# Substitutions at the interface of a minibinder and a tetratricopeptide repeat protein

The target is a tetratricopeptide repeat protein from Rathayibacter. Its site combines a helical patch of hydrophobic and charged residues with neighboring proline-containing loops.

Target sequence: MVRLLLRRPRRIRTSRGSIALSIIIRHDPATLREEIDVDAAQERLEEIGALRSLAALTEKAELLRLLGRVDEAWDIANEAVRRTRFSGDRAELLSARVRRARLMQLRGRPDEALSELALCVEEARTHEWHLEHSLALKHRGLTFFELGEFGRAVRDFDAATALGERVGVPEEELEVARLASPLPPSSRTSPSAPRAPTAPSAGAAAPTATSPDAPRDPPWLISTMSRTGRSR

Starting minibinder, 78 residues: MDRRYANAFRRVARLRAAGNLEELEENLRGFAHFLRWASAREELREFLRKNPREREVLREAVEAFEDEGIDVLREVLR

Modelled complex:
């Protein structure tokens, strides 16, 4: 298994490239969820059929998730994790765990999902599995977003985007993190040195202008507001 | 009704109660960032119309700051 994945470069990131692009139309900016071609997703799911390779299980779980069949996706994702744990490919196992954690959250277990993703992010960081690291950050950001932890979500989406752009994660995998990032990656602690000015990319449109001014909140201003609010 | 927004307002309320103004401001900036799209603002306005208690929680939290980075939250609250 491991050797096959290393020799098959593109499919490991998603379903089949052009098919994956035709199935996911875009991300809804309000919910960050995929807008999909339902008929194409169903057709692809039927094409996979009873195939049991790890790649087939992985794509099947993602299609089921996109179609809202979360409990079925959960069962397939657990099989994928079990198979990759047995195979010994640790980076592939981490990817399977990250995808399964998304399903934990969708099944109403967001705290378990965050615990799993925290482990995945740290493991990928430590082993320098950069593609997997970027994808784990993205999924943790999506989980924080669903929990209303928007500051933490933004931090994870920014990190996922900056890392993913640097190491060449496919655009379709980064789309939601890029959509959700508040500023061009270059405006952060992003390490964009090689792309010099364009790393700031996105034209920087003054996005940070407000953050440090801080809040323009001299202590007295905030206090005053507090005291004079209607009774507060 | 979107559970994400209910979670968000619970988080805001707890951060205020704890006095953690730095984390509260960061969370409000993140919230405001996701509202840069009109569809997200429309969705939040619909939620706040149906949930006046959450509207008040957000209003009180936003009033603690002069931060222009959260101005979109002030606009939604109007």
């Amino acid at each position: 298994m491991v050797r096959l994945l290393l020799r098959r470069p593109r499919r490991i990131r998603t379903s089949r490239g052009s098919i994956a692009l035709s199935i996911i139309i875009r991300h809804d900016p309000a919910t960050l969820r995929e807008e999909i071609d339902v008929d194409a997703a169903q057709e692809r799911l039927e094409e996979i059929g009873a195939l049991r390779s790890l790649a087939a299980l992985t794509e099947k779980a993602e299609l089921l998730r996109l179609l809202g069949r979360v409990d079925e996706a959960w069962d397939i994702a657990n099989e994928a994790v079990r198979r990759t744990r047995f195979s010994g490919d640790r980076a592939e196992l981490l990817s399977a765990r990250v995808r399964r954690a998304r399903l934990m959250q969708l099944r109403g277990r967001p705290d378990e999902a965050l615990s799993e993703l925290a482990l995945c992010v740290e493991e990928a960081r430590t082993h320098e599995w950069h593609l997997e690291h970027s994808l784990a950050l993205k999924h943790r950001g999506l989980t924080f977003f669903e929990l209303g932890e928007f500051g933490r979500a933004v931090r994870d989406f920014d990190a996922a985007t900056a890392l993913g752009e640097r190491v060449g994660v496919p655009e379709e995998e980064l789309e939601v993190a890029r959509l959700a990032s508040p500023l061009p990656p270059s405006s952060r602690t992003s390490p964009s040195a090689p792309r010099a000015p364009t790393a700031p990319s996105a034209g920087a449109a003054a996005p940070t202008a407000t953050s440090p001014d801080a809040p323009r909140d001299p202590p007295w201003l905030i206090s005053t507001m507090s005291r004079t609010g209607r009774s507060r | 009704m979107d559970r994400r927004y209910a979670n968000a307002f619970r988080r805001v309320a707890r951060l205020r109660a704890a006095g953690n103004l730095e984390e509260l401001e960061e969370n409000l900036r993140g919230f405001a960032h996701f509202l840069r799209w009109a569809s997200a603002r429309e969705e939040l306005r619909e939620f706040l119309r149906k949930n006046p208690r959450e509207r008040e929680v957000l209003r009180e939290a936003v009033e603690a700051f002069e931060d222009e980075g959260i101005d979109v939250l002030r606009e939604v609250l109007r």

Every structure and binding outcome here is predicted by computer, and none is measured. Each design is built from the running best and compared with it.

## The central phenylalanine and the site's edges

Design 1 combines F31E and E66F. Binder Phe31 rests against target Phe150, while Glu66 has no lasting contact. The design scores below the starting sequence. Glu31 still reaches Phe150, but the binder moves and its Asn7 leaves target Glu146 and Leu147. A carboxylate is probably a poor partner for an aromatic face.

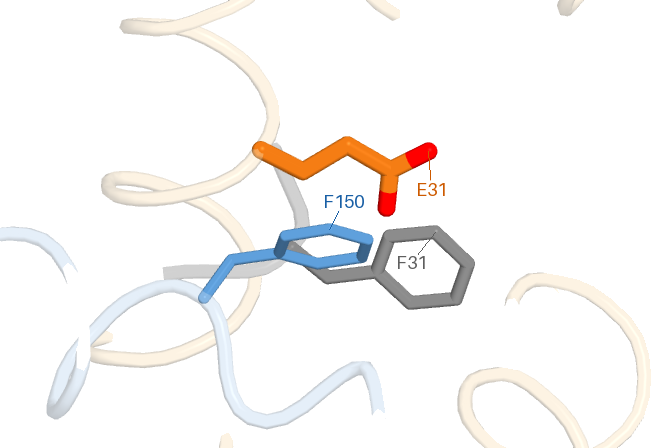
F31E beside target Phe150, with the old side chain gray, the new one orange and the target blue. Each close-up shows one of several predicted models, with close polar atoms joined by dashes; some don't hold up in repeat predictions, and the text doesn't count them.

Design 2 makes S39T and D67E. Binder Ser39 grazes target Pro29 and Ala30, and Asp67 is outside the interface. The prediction is essentially unchanged, so neither is kept. Thr39 also brushes target Asp28, but such light contacts probably count for little.

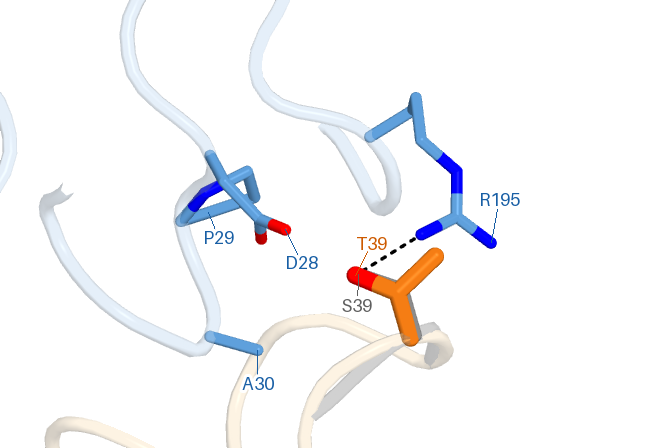
S39T near target Asp28, Pro29, Ala30 and Arg195.

In design 3, F31I replaces the ring touching target Phe150, and E60S changes a position off the interface. It ranks lower. Ile31 keeps the contact, but binder Asn7 loses its hydrogen bond to target Glu146. Being hydrophobic may not be enough at position 31, where a flat ring could fit best.

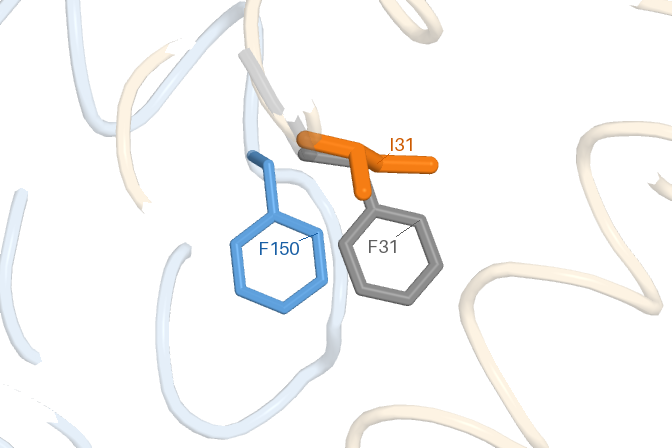
F31I beside target Phe150.

Design 4 pairs G30W with W37F. Binder Gly30 skims target Phe150, Gly151 and Val154, while Trp37 lies against target Pro29 and Leu179. The pair comes out far behind in the prediction. Phe37 keeps both partners, and Trp30 presses on glycine's former neighbors plus target Pro182. However, binder Glu23 loses its salt bridge to target Arg152, and Asn27 its hydrogen bond to target Phe150. The bulky indole probably wedges the second helix out of place.

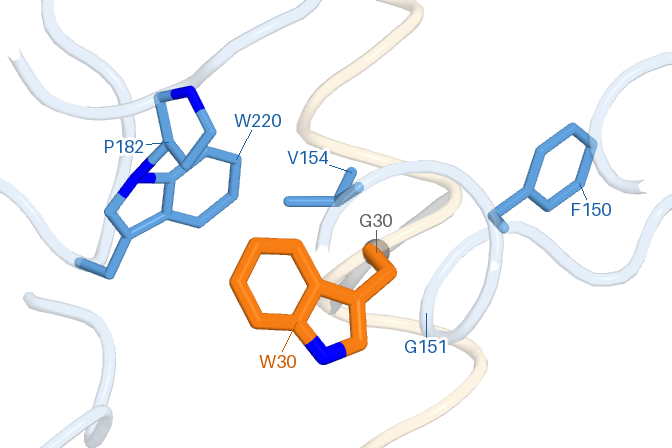
G30W among target Phe150, Gly151, Val154, Pro182 and Trp220.

## The third helix and the target's Pro29 loop

Design 5 carries A40L and E60N. Binder Ala40 contacts target Ala30, whereas Glu60 has no target partner. The combination is computed to be unfavorable. Leu40 meets the same alanine as the binder repositions, and the contacts offer no clear explanation.

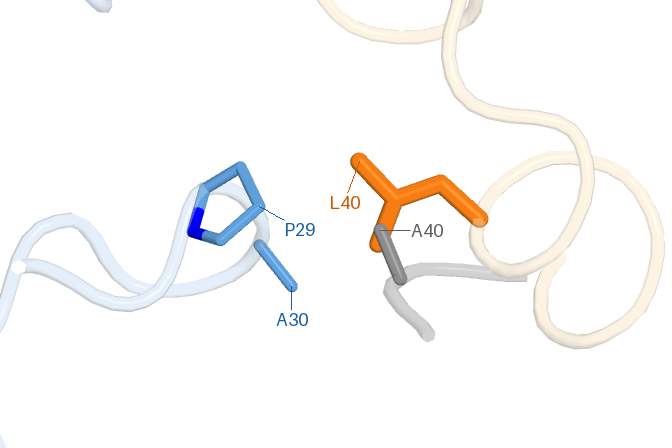
A40L near target Pro29 and Ala30.

Design 6 again places A40L opposite target Ala30, now with R16L away from the interface. It scores below the running best, although Leu40 additionally reaches target Pro29. Two setbacks sharing A40L suggest that a small residue suits this spot, though neither isolates it.

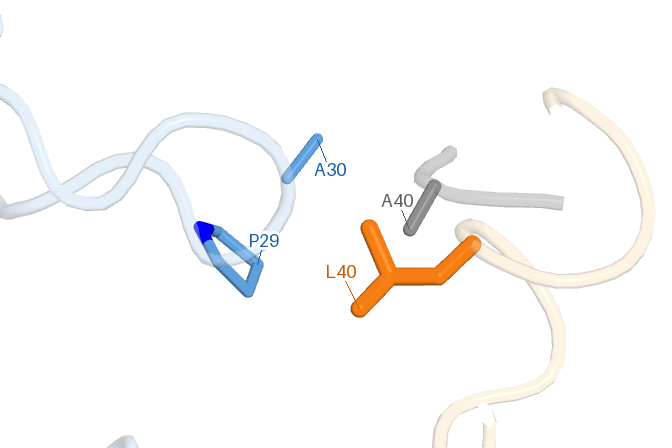
A40L in design 6, with target Pro29 and Ala30.

## The end of the second helix

Design 7 introduces E26Q and R36L. Binder Glu26 touches target Gly151 and forms a salt bridge with target Arg155, while Arg36 hydrogen-bonds to the backbone of target Leu179. The result ranks lower. Gln26 only grazes its old partners, and Leu36 meets target Ala199 instead. Losing either polar interaction could be responsible.

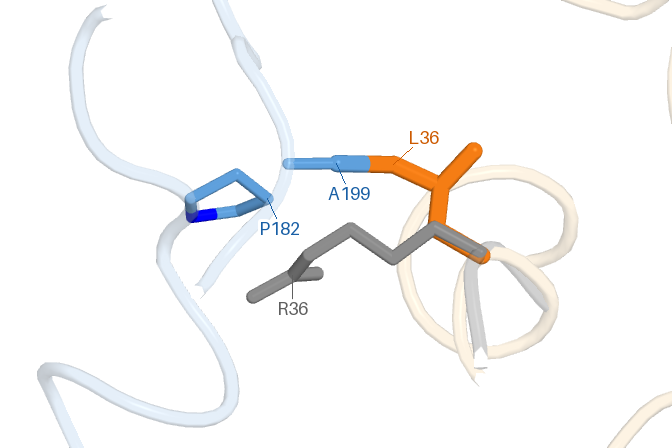
R36L with target Pro182 and Ala199.

In design 8, R36D replaces the arginine bonded to target Leu179, and F65T alters a loop residue off the interface. This is computed to be strongly unfavorable. Asp36 finds no stable partner, and binder Asn7 and Asn27 lose hydrogen bonds to target Glu146 and Gly151. Aspartate cannot donate a hydrogen bond to a backbone carbonyl, a likely cost, though F65T might also disturb the binder's fold.

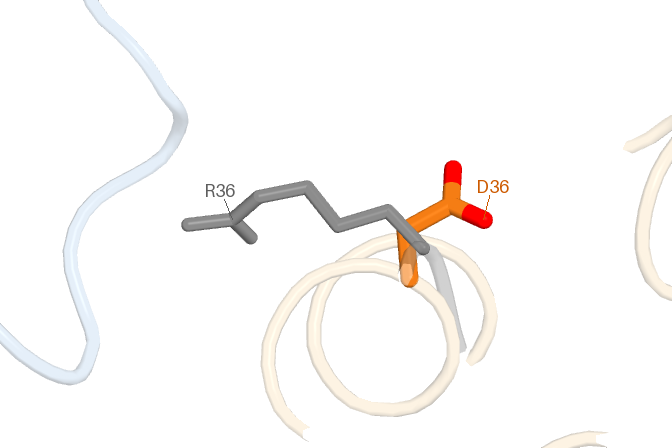
R36D, with no target residue near enough to draw.

Design 9 joins N7R and R36M. Binder Asn7 bonds to the backbone of target Glu146 and touches target Leu147, and Arg36 bonds to target Leu179. The design comes out behind in the prediction. Arg7 preserves asparagine's contacts, whereas Met36 disengages, which again points toward the lost bond at position 36.

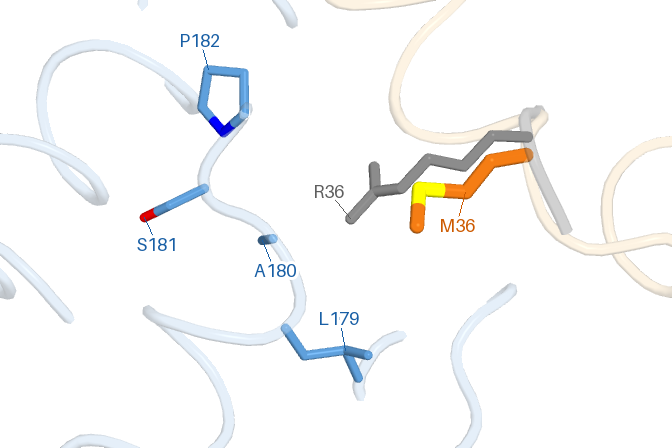
R36M near target Leu179, Ala180, Ser181 and Pro182.

## The first two helices across the hydrophobic patch

Design 10 makes N27D and G30A. Binder Asn27 hydrogen-bonds to the target backbone at Phe150 and Gly151, and Gly30 sits loosely over those residues and target Val154. It ranks higher and becomes the running best. Asp27 retains only the Gly151 bond and binder Asn7 loses its contacts, but the new Ala30 nestles against target Phe150 and Val154. A methyl group plausibly fills a small gap and steadies the helix, although the two substitutions cannot be separated.

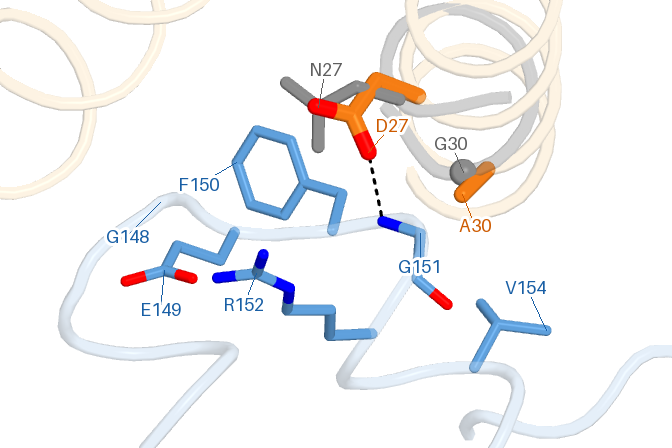
N27D and G30A beside target Gly148 through Arg152 and Val154.

Design 11 adds R4I and H33F. Binder Arg4 currently touches target Phe145, Glu146 and Phe150, forming a salt bridge with the glutamate. His33 bonds to the backbone of target Ala180 and touches target Ser181 and Pro182. The design comes out ahead in the prediction, and both substitutions carry forward. Ile4 and Phe33 keep those neighbors without the polar bonds, and binder Asn7 regains its contacts. Nonpolar side chains may better match these largely hydrophobic surfaces, though either substitution could supply the gain.

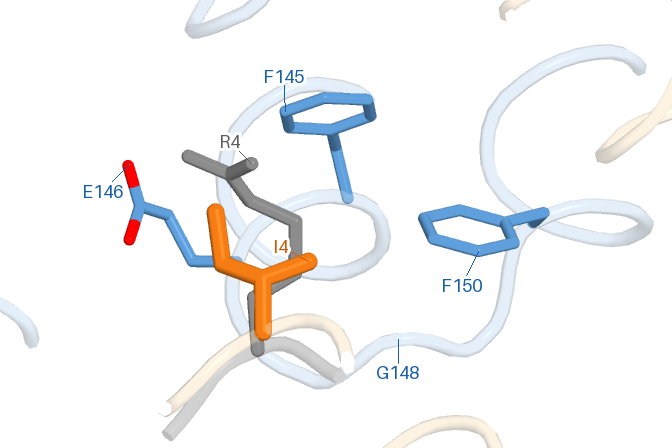
R4I with target Phe145, Glu146, Gly148 and Phe150.

Design 12 tries N7H and W37F. Binder Asn7 engages target Glu146 and Leu147, while Trp37 spans target Pro29 and Leu179. It ranks about level, leaving the running best in place. His7 keeps only Leu147, and Phe37 only Pro29, so the lost contacts seem dispensable. This also makes G30W the likelier cause of design 4's drop.

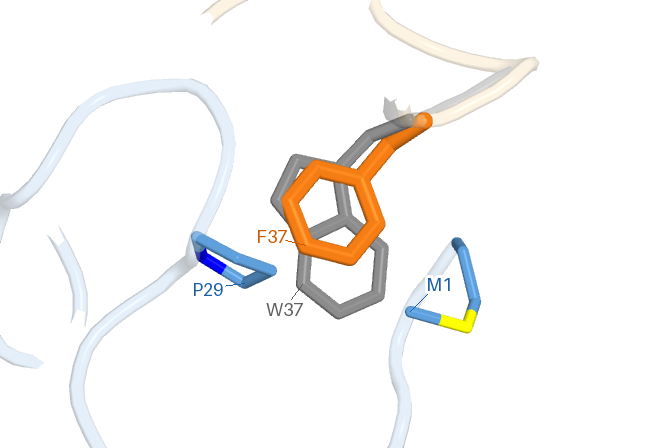
W37F with target Met1 and Pro29.

Design 13 combines R11A and F33I. Binder Arg11 forms a salt bridge with target Glu149, close to the like-charged target Arg152, and Phe33 covers target Ala180, Ser181 and Pro182. The pair scores below the running best. Ala11 merely brushes target Gly148, while Ile33 trades target Ser181 for Val154. The missing salt bridge, the missing ring or both may explain it.

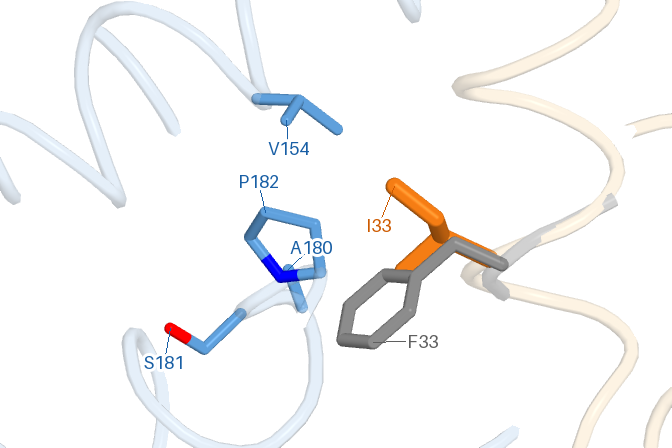
F33I with target Val154, Ala180, Ser181 and Pro182.

Design 14 brings A30E and R36N. Binder Ala30 fits against target Phe150 and Val154, and Arg36 bonds to target Leu179. It ranks far lower. The prediction cannot place the binder reliably, so no new contacts can be read. Plausibly, glutamate pushes charge into a tight hydrophobic spot while asparagine lacks arginine's reach.

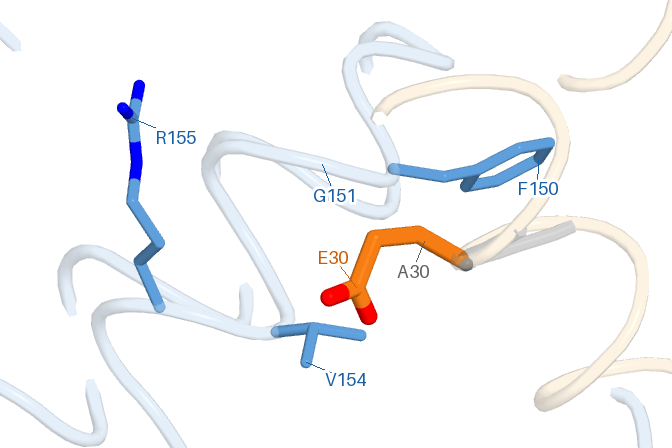
A30E overlaid on the earlier design's pose, with target Phe150, Gly151, Val154 and Arg155.

## The polar rim

Design 15 pairs N7H with D27Q. Binder Asn7 contacts target Glu146 and Leu147, and Asp27 bonds to the backbone of target Gly151. The computed effect is roughly neutral, and neither is adopted. His7 retains only Leu147, while Gln27 bonds to the target backbone at Gly148, Phe150 and Gly151 and touches target Glu149 and Phe150. Extra hydrogen bonds need not help, perhaps because they replace bonds to water.

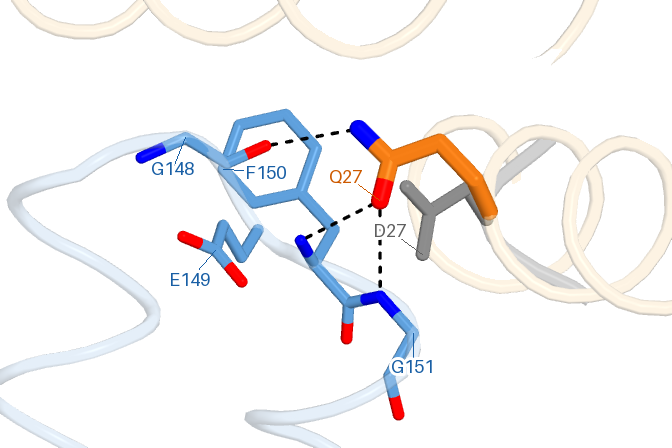
D27Q with target Gly148, Glu149, Phe150 and Gly151.

Design 16 makes N7H and S39E. Binder Asn7 meets target Glu146 and Leu147, and Ser39 skirts target Pro29 and Ala30. It scores about even with the running best, which stands. His7 again keeps just Leu147, and Glu39 lightly brushes target Arg26, Pro29 and Ala30. Both positions appear tolerant of these changes.

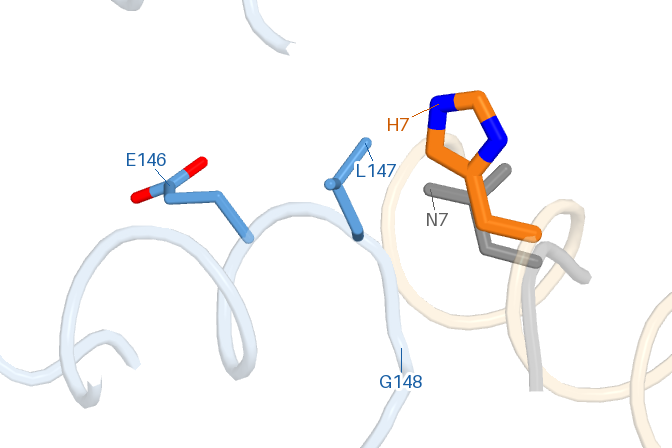
N7H with target Glu146, Leu147 and Gly148.

## The whole interface

The overall best is design 11, carrying R4I, N27D, G30A and H33F. It ranks higher than the start and has a confidently predicted interface.

Final sequence: MDRIYANAFRRVARLRAAGNLEELEEDLRAFAFFLRWASAREELREFLRKNPREREVLREAVEAFEDEGIDVLREVLR

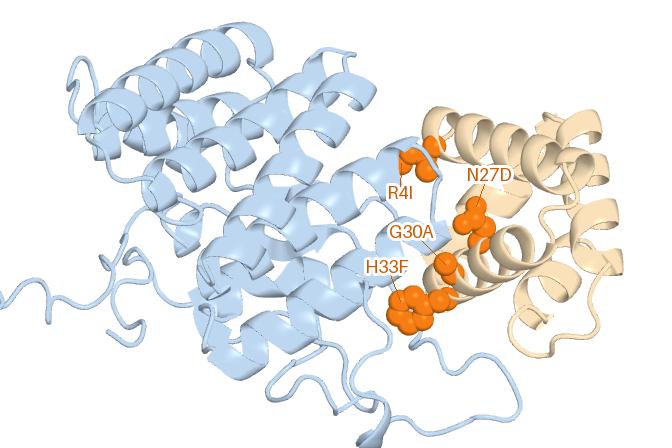
The final complex, with the target pale blue, the binder pale orange and the side chains that differ from the start as orange spheres.

The predictions favor a binder that covers target Phe145, Phe150 and Val154 with nonpolar side chains: Ile4, a small Ala30, and aromatic Phe31 and Phe34, the last never varied. Binder Phe33 extends that cover to target Pro182. Around this core, they favor keeping binder Arg36 for the backbone of target Leu179, and binder Arg11, Glu23 and Glu26 opposite target Glu149, Arg152 and Arg155, respectively. Binder positions 7, 27 and 39 accept some other polar residues, and position 37 appears to accept a smaller ring.

The predictions disfavor bulk or charge at binder position 30, leucine at 40, and replacing Phe31 or Arg36. Because the substitutions all come in pairs, each single-position preference remains an inference.